Substitutions in a nanobody against a Clostridioides difficile MORN repeat protein

The target is a MORN repeat-containing protein from Clostridioides difficile.

Target sequence: DRDFIEDRREEIHRKDNKNNKNKSNNKKLKGEKVFKYDNGDLYKGEFVDGKKNGFGIYIFSSKEKYEGLWKDDKMHGIGKYTYRDGSIYTGEFKYGLKNGLGKLTYPNNDIYKGYFLDNKKNGKGVLYKNDGNKQAGIWEDDEQCKSLDFKDLNNNKINNVYQNRLNNNKLKV

Starting nanobody, numbered sequentially and not by an antibody scheme: QVQLVESGGGLVQAGGSLRLSCAASGFTISEYMMAWYRQAPGKEREWVAAIADAIGLTKYADSVKGRFTISRDNAKNTVYLQMNSLKPEDTAVYYCYVLLDKIYWGQGTQVTVSA

In silico complex, binder last:
Amino acid sequence: DRDFIEDRREEIHRKDNKNNKNKSNNKKLKGEKVFKYDNGDLYKGEFVDGKKNGFGIYIFSSKEKYEGLWKDDKMHGIGKYTYRDGSIYTGEFKYGLKNGLGKLTYPNNDIYKGYFLDNKKNGKGVLYKNDGNKQAGIWEDDEQCKSLDFKDLNNNKINNVYQNRLNNNKLKV
Amino acid sequence: QVQLVESGGGLVQAGGSLRLSCAASGFTISEYMMAWYRQAPGKEREWVAAIADAIGLTKYADSVKGRFTISRDNAKNTVYLQMNSLKPEDTAVYYCYVLLDKIYWGQGTQVTVSA
Repeated sequence: DRDFIEDRREEIHRKDNKNNKNKSNNKKLKGEKVFKYDNGDLYKGEFVDGKKNGFGIYIFSSKEKYEGLWKDDKMHGIGKYTYRDGSIYTGEFKYGLKNGLGKLTYPNNDIYKGYFLDNKKNGKGVLYKNDGNKQAGIWEDDEQCKSLDFKDLNNNKINNVYQNRLNNNKLKV
Repeated sequence: QVQLVESGGGLVQAGGSLRLSCAASGFTISEYMMAWYRQAPGKEREWVAAIADAIGLTKYADSVKGRFTISRDNAKNTVYLQMNSLKPEDTAVYYCYVLLDKIYWGQGTQVTVSA
């Protein structure tokens, strides 16, 4: 697996080799590790047991980028993904996929705020159109399948992330 | 020039509270993910909490969930860590973190929790 190969001699050794090699072992968290994969991808961030963990930035050879939390080589937690077309997702990830509450800004400045399941808009959400219109509803596989009264989403349910997650049965339509 | 400056550490009794501040300069915090890490004596540095952009998503390490709250004040360009119900195991140097073009760390602030 290219994620774990021979780039083990980390670039951080070059930093501050002035006779103070040890301001402390704690400096490992101040120096970033940079790995370049054979396919041109780059990772800057932390590793645990040879796997990406903690915060890190991953730059794909396509120039797409992920900035956020990692668990065992997967985007996992919260993060920001920048697509080649300029779209930007900020929100929850599970096992490498957009999953949970998030915000997707499209290149035309439309904005979706709502739930995602495995990379697709799914669940309650609002599409904020760049002309000022708002389309509140239920989404399935990236398509709005039901309209909702905007008042139902003005109860801060989208903005109350942890409460919404704890009371998931109250958010079902 | 990007800088992160932590403050608010100190000595506190178990069960007490502290609020750490991380003043940022050289970039606008509202557009980036920010985090707190800590390093206890003899241990590797570990992440503690993270906060994402304008939708306000936060995430916490299991060891601090329910006791710590990360927040930010965009007008002051400052990220906070409110630490409640402190335990001796929370004793560490706490670091503010941001990932821009590269990882930036603050110099850290010491938190010491006495039994």

All structures and binding changes here are computed predictions, not measurements.

What does p.Leu57Trp, in the binder's CDR2 loop, do to the starting design?

Result: It is predicted to be neutral. The nanobody cannot be placed reliably on the target with either leucine or the larger tryptophan, so there are no contacts to compare. The starting design remains the running best.

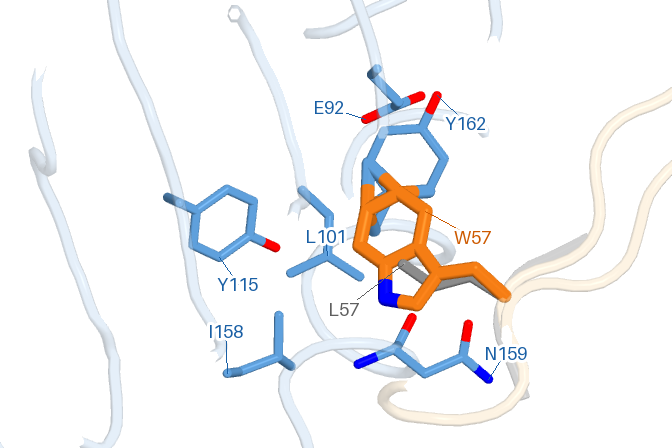
Binder p.Leu57Trp, with the old side chain in gray, the new one in orange, and target residues including Glu92, Leu101 and Tyr162 in blue. Here and below, any dashes link polar atoms that lie close in one sampled model; a bond that most other predictions lack is treated as absent in the text.

What happens when p.Asp101Gly removes an acidic side chain from CDR3?

Result: The variant is predicted to bind more tightly and becomes the running best. The nanobody now adopts a defined position, yet its Gly101 makes no consistent contact with the target. The benefit may be indirect, coming from the lost charge or from glycine's freer backbone.

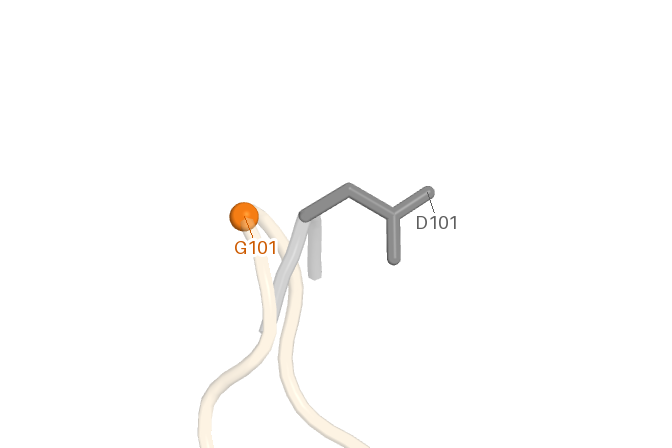
Binder p.Asp101Gly, with no target residue near enough to be drawn.

How does the running best respond to p.Leu57Ala in CDR2 together with p.Leu99Ala in CDR3?

Result: The pair is predicted to be strongly deleterious. Binder Leu57 rests against target Ile78, Gly91, Glu92 and Leu101, while binder Leu99 meets target Ile57 and Glu67. With two alanines, the placement becomes uncertain. Lost nonpolar surface is a likely cause, though neither substitution can be blamed alone.

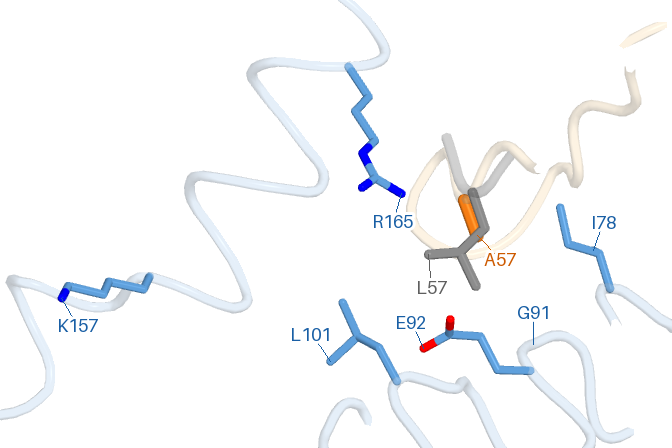
Binder p.Leu57Ala with target Ile78, Gly91, Glu92 and Leu101.

What about reversing a charge in CDR1 with p.Glu31Arg?

Result: Predicted binding is essentially unchanged, and the running best stays. Neither glutamate nor arginine engages the target steadily here, which may be why the sign of the charge matters little.

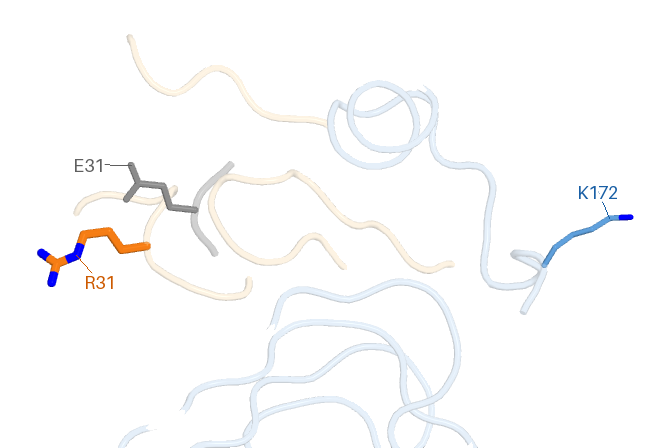
Binder p.Glu31Arg with target Lys172.

How does an arginine fare in CDR2, as p.Leu57Arg?

Result: This variant is predicted to bind much more weakly. No dependable arrangement replaces the one in which leucine lies against target Ile78 and Leu101. A charged group probably sits poorly beside those hydrocarbon side chains, even with target Glu92 nearby.

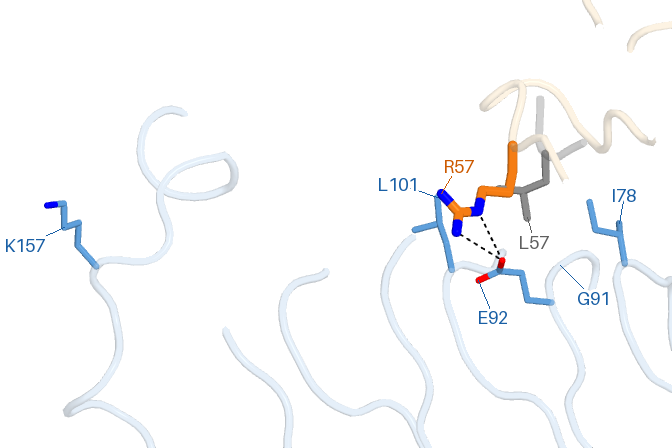
Binder p.Leu57Arg with target Ile78, Gly91, Glu92 and Leu101.

What does p.Leu57His do at the same position?

Result: It too is predicted to be strongly deleterious, leaving the complex poorly defined. Histidine is shorter than arginine and usually uncharged, but still polar. Together, the two variants suggest that the patch around target Ile78 and Leu101 prefers a nonpolar partner.

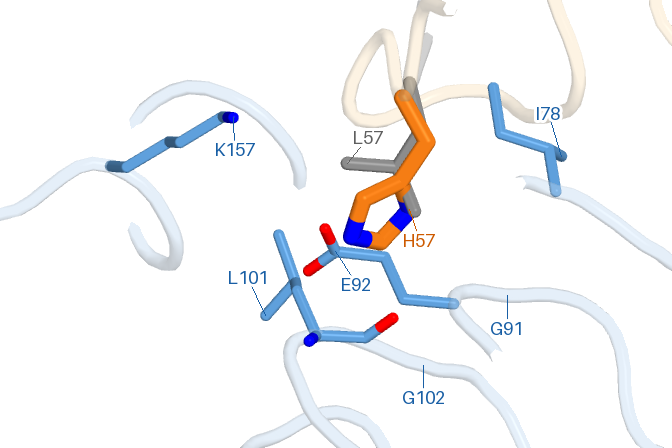
Binder p.Leu57His with target Ile78, Glu92, Leu101 and Gly102.

What comes of combining p.Ser30Met in CDR1 with p.Tyr97Asp in CDR3?

Result: The variant is predicted to bind more weakly, and its position on the target is unclear. Binder Ser30 has no regular partner to lose, whereas Tyr97 leans on target Phe55. Swapping an aromatic ring for a short acid beside phenylalanine is the likelier cause, but the two substitutions are not separated.

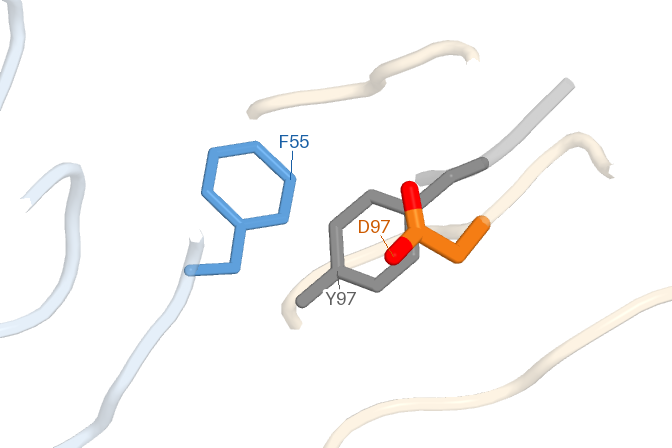
Binder p.Tyr97Asp with target Phe55.

What is the effect of p.Ala52Lys in CDR2?

Result: Much weaker binding is predicted. Binder Ala52 only grazes target Ile78 and Thr90, but with lysine the nanobody has no convincing placement. There may be too little room for a long, charged side chain.

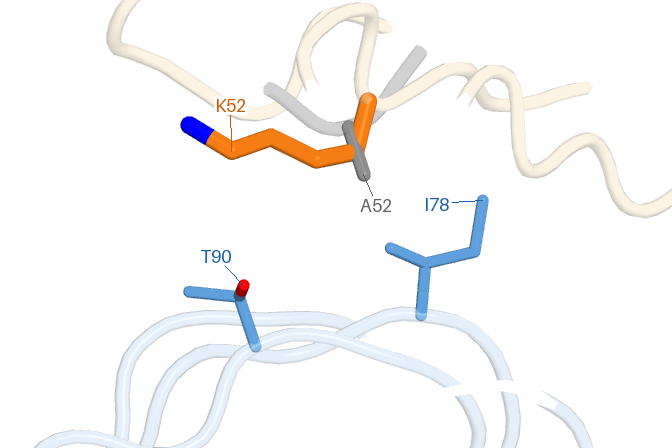
Binder p.Ala52Lys with target Ile78 and Thr90.

How do two aromatic substitutions in CDR1, p.Glu31Tyr and p.Met33Trp, perform?

Result: Together they are predicted to be highly deleterious, with no reliable binding geometry. Binder Glu31 has no lasting contact at this stage, while Met33 lies across target Phe55, Ile78 and Gly79. A bulky, rigid tryptophan may not fit where methionine can bend, although the tyrosine could also contribute.

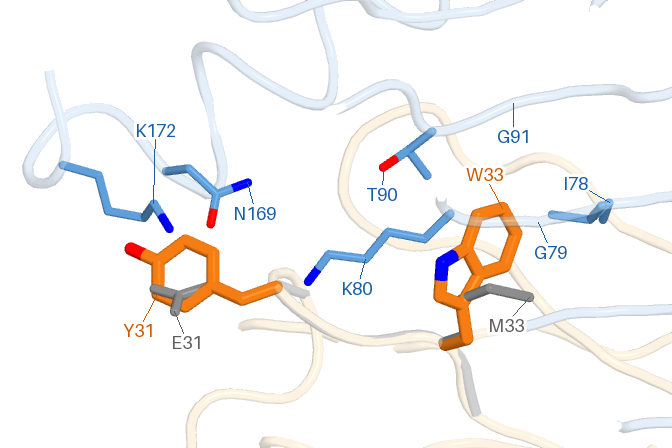
Binder p.Met33Trp and p.Glu31Tyr with target Ile78, Gly79, Lys80 and Thr90.

What if p.Tyr97Asp is paired with p.Thr58Gly in CDR2?

Result: The variant is predicted to bind far more weakly and cannot be positioned with confidence. The ring that meets target Phe55 is gone again, as is the binder threonine that brushes target Ile78. Both variants carrying Asp97 lose ground, which points toward keeping tyrosine without isolating its role.

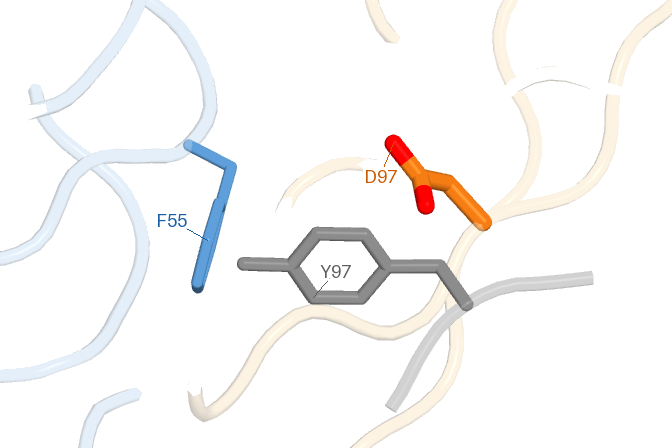
Binder p.Tyr97Asp, one of this variant's two substitutions, with target Phe55.

What does p.Leu99Tyr do in CDR3?

Result: This variant is predicted to bind much more tightly and becomes the running best. Tyrosine keeps leucine's partners, target Ile57 and Glu67, but the nanobody shifts. In its framework, Glu44 gains a salt bridge to target Lys33, and Trp47 gains a backbone hydrogen bond to target Glu46 and packing against target Phe55. Binder Leu57 loses touch with target Leu101.

A ring with a polar tip plausibly suits this partly nonpolar, partly charged site, though much of the gain may come from the new framework contacts.

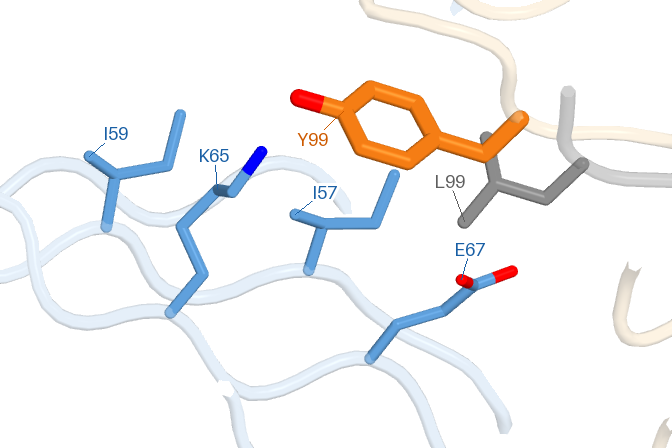
Binder p.Leu99Tyr with target Ile57, Ile59, Lys65 and Glu67.

How does the new running best take p.Ala50Trp in CDR2?

Result: The substitution is predicted to be severely deleterious. The methyl group of binder Ala50 already reaches target Phe55, and tryptophan leaves the complex without a settled arrangement. Its large rings probably crowd a close fit.

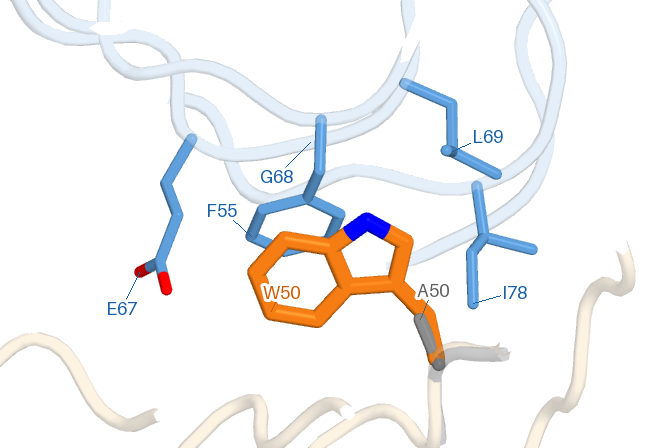
Binder p.Ala50Trp with target Phe55, Glu67, Leu69 and Ile78.

What happens when the reversion p.Tyr99Leu accompanies p.Ile103His in CDR3?

Result: The combination is predicted to be neutral, so the running best keeps Tyr99 and Ile103. Binder Leu99 still meets target Ile57 and Glu67. Where isoleucine touched target Ile57, binder His103 lies against target Glu32 and Phe55 and hydrogen-bonds to the backbone of target Lys44.

The nanobody shifts, losing the salt bridge from its Glu44 and the hydrogen bond from its Trp47. Among the gains, binder Tyr37 hydrogen-bonds to target Glu46 and binder Ala35 meets target Phe55. Since the reversion alone would restore a design predicted to bind much more weakly, histidine appears to compensate in this setting.

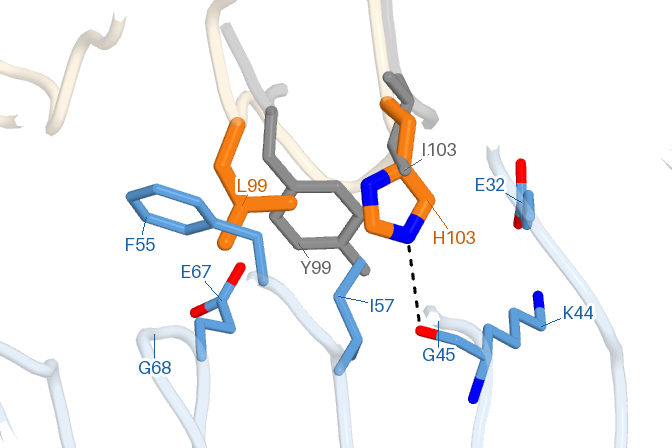
Binder p.Ile103His and p.Tyr99Leu with target Glu32, Lys44, Phe55, Ile57 and Glu67.

What does p.Met33Val do in CDR1?

Result: The variant is predicted to bind much more weakly. In the running best, binder Met33 spans target Phe55, Glu67, Ile78, Gly79 and Lys80, and with valine no trustworthy placement remains. Valine is nonpolar too, but short and branched, so reach and flexibility seem to matter here.

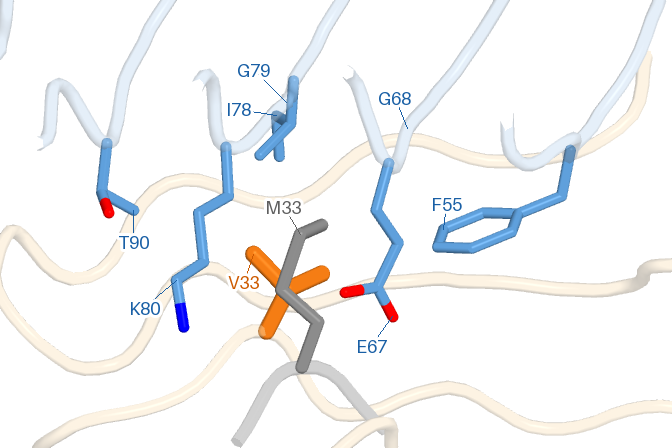
Binder p.Met33Val with target Phe55, Glu67, Ile78, Gly79 and Lys80.

How do p.Ala54Phe and p.Gly56Asp fare together in CDR2?

Result: The pair is predicted to be beneficial, and both join the running best. Binder Ala54 only skims target Lys103, whereas Phe54 covers target Thr90, Leu101, Gly102, Lys103 and Lys113. Binder position 56 has no stable contact before or after. Elsewhere, binder Glu31 gains a backbone hydrogen bond to target Lys80, and binder Ile55 parts from target Gly102.

The ring probably suits the target's leucine and the hydrocarbon stems of its lysines, but no variant separates that effect from the aspartate's.

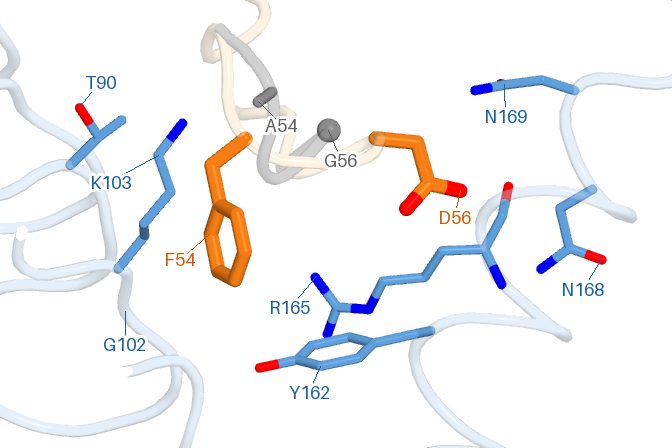
Binder p.Ala54Phe and p.Gly56Asp with target Thr90, Gly102, Lys103 and Tyr162.

What follows from p.Met33Ile in CDR1 combined with p.Ile103His in CDR3?

Result: Far weaker binding is predicted, and neither substitution is kept. Binder Ile33 retains target Phe55, Ile78 and Gly79 but misses Glu67 and Lys80, while binder position 103 trades target Ile57 for Lys44. The nanobody moves, its Glu31 losing the bond to target Lys80 and its Glu44 losing those to target Glu32 and Lys33. Isoleucine's shorter reach would fit the valine result, though histidine may share responsibility.

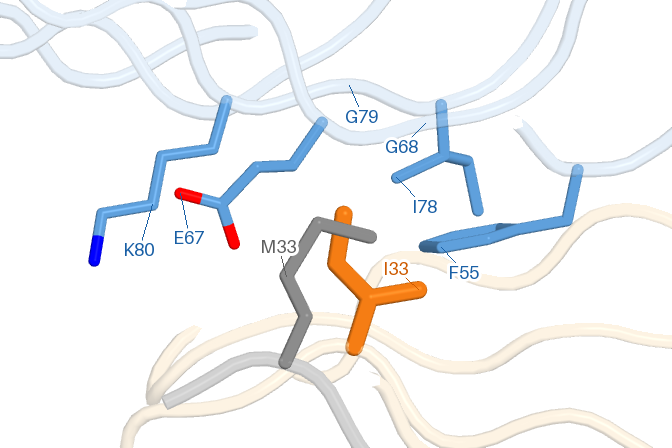
Binder p.Met33Ile with target Phe55, Glu67, Ile78, Gly79 and Lys80.

The best design overall carries p.Ala54Phe, p.Gly56Asp, p.Leu99Tyr and p.Asp101Gly. It is predicted to bind much more tightly than the starting nanobody, through a confidently modelled interface.

Final sequence: QVQLVESGGGLVQAGGSLRLSCAASGFTISEYMMAWYRQAPGKEREWVAAIADFIDLTKYADSVKGRFTISRDNAKNTVYLQMNSLKPEDTAVYYCYVYLGKIYWGQGTQVTVSA

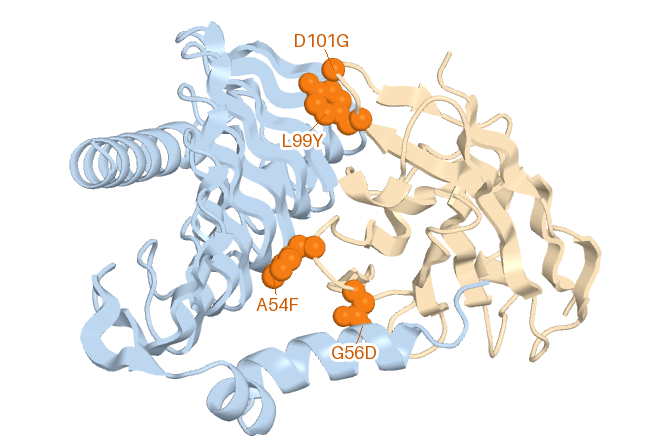
The final complex, with the target in pale blue, the binder in pale orange and the side chains that differ from the start as orange spheres.

The predictions favor a binder that fits closely around target Phe55 and Ile78. Binder Met33 touches both, while Tyr37, Trp47, Ala50 and Tyr97 gather around the phenylalanine, with Tyr97 also hydrogen-bonding to target Glu67. Aromatic side chains extend this core: binder Tyr99 lies against target Ile57, Lys65 and Glu67, and binder Phe54, introduced alongside Asp56, covers the patch around target Leu101. Salt bridges join binder Glu44 to target Lys33 and binder Asp53 to target Lys80, though neither binder residue is varied here.

On the binder, the predictions also favor a long, flexible, nonpolar side chain at 33, small ones at 50 and 52, leucine at 57 and glycine at 101. They argue against bulk at 50, lysine at 52, a tiny or polar side chain at 57 and a short, branched one at 33. Less certainly, because these appear only in pairs, they disfavor tryptophan at 33 and aspartate at 97.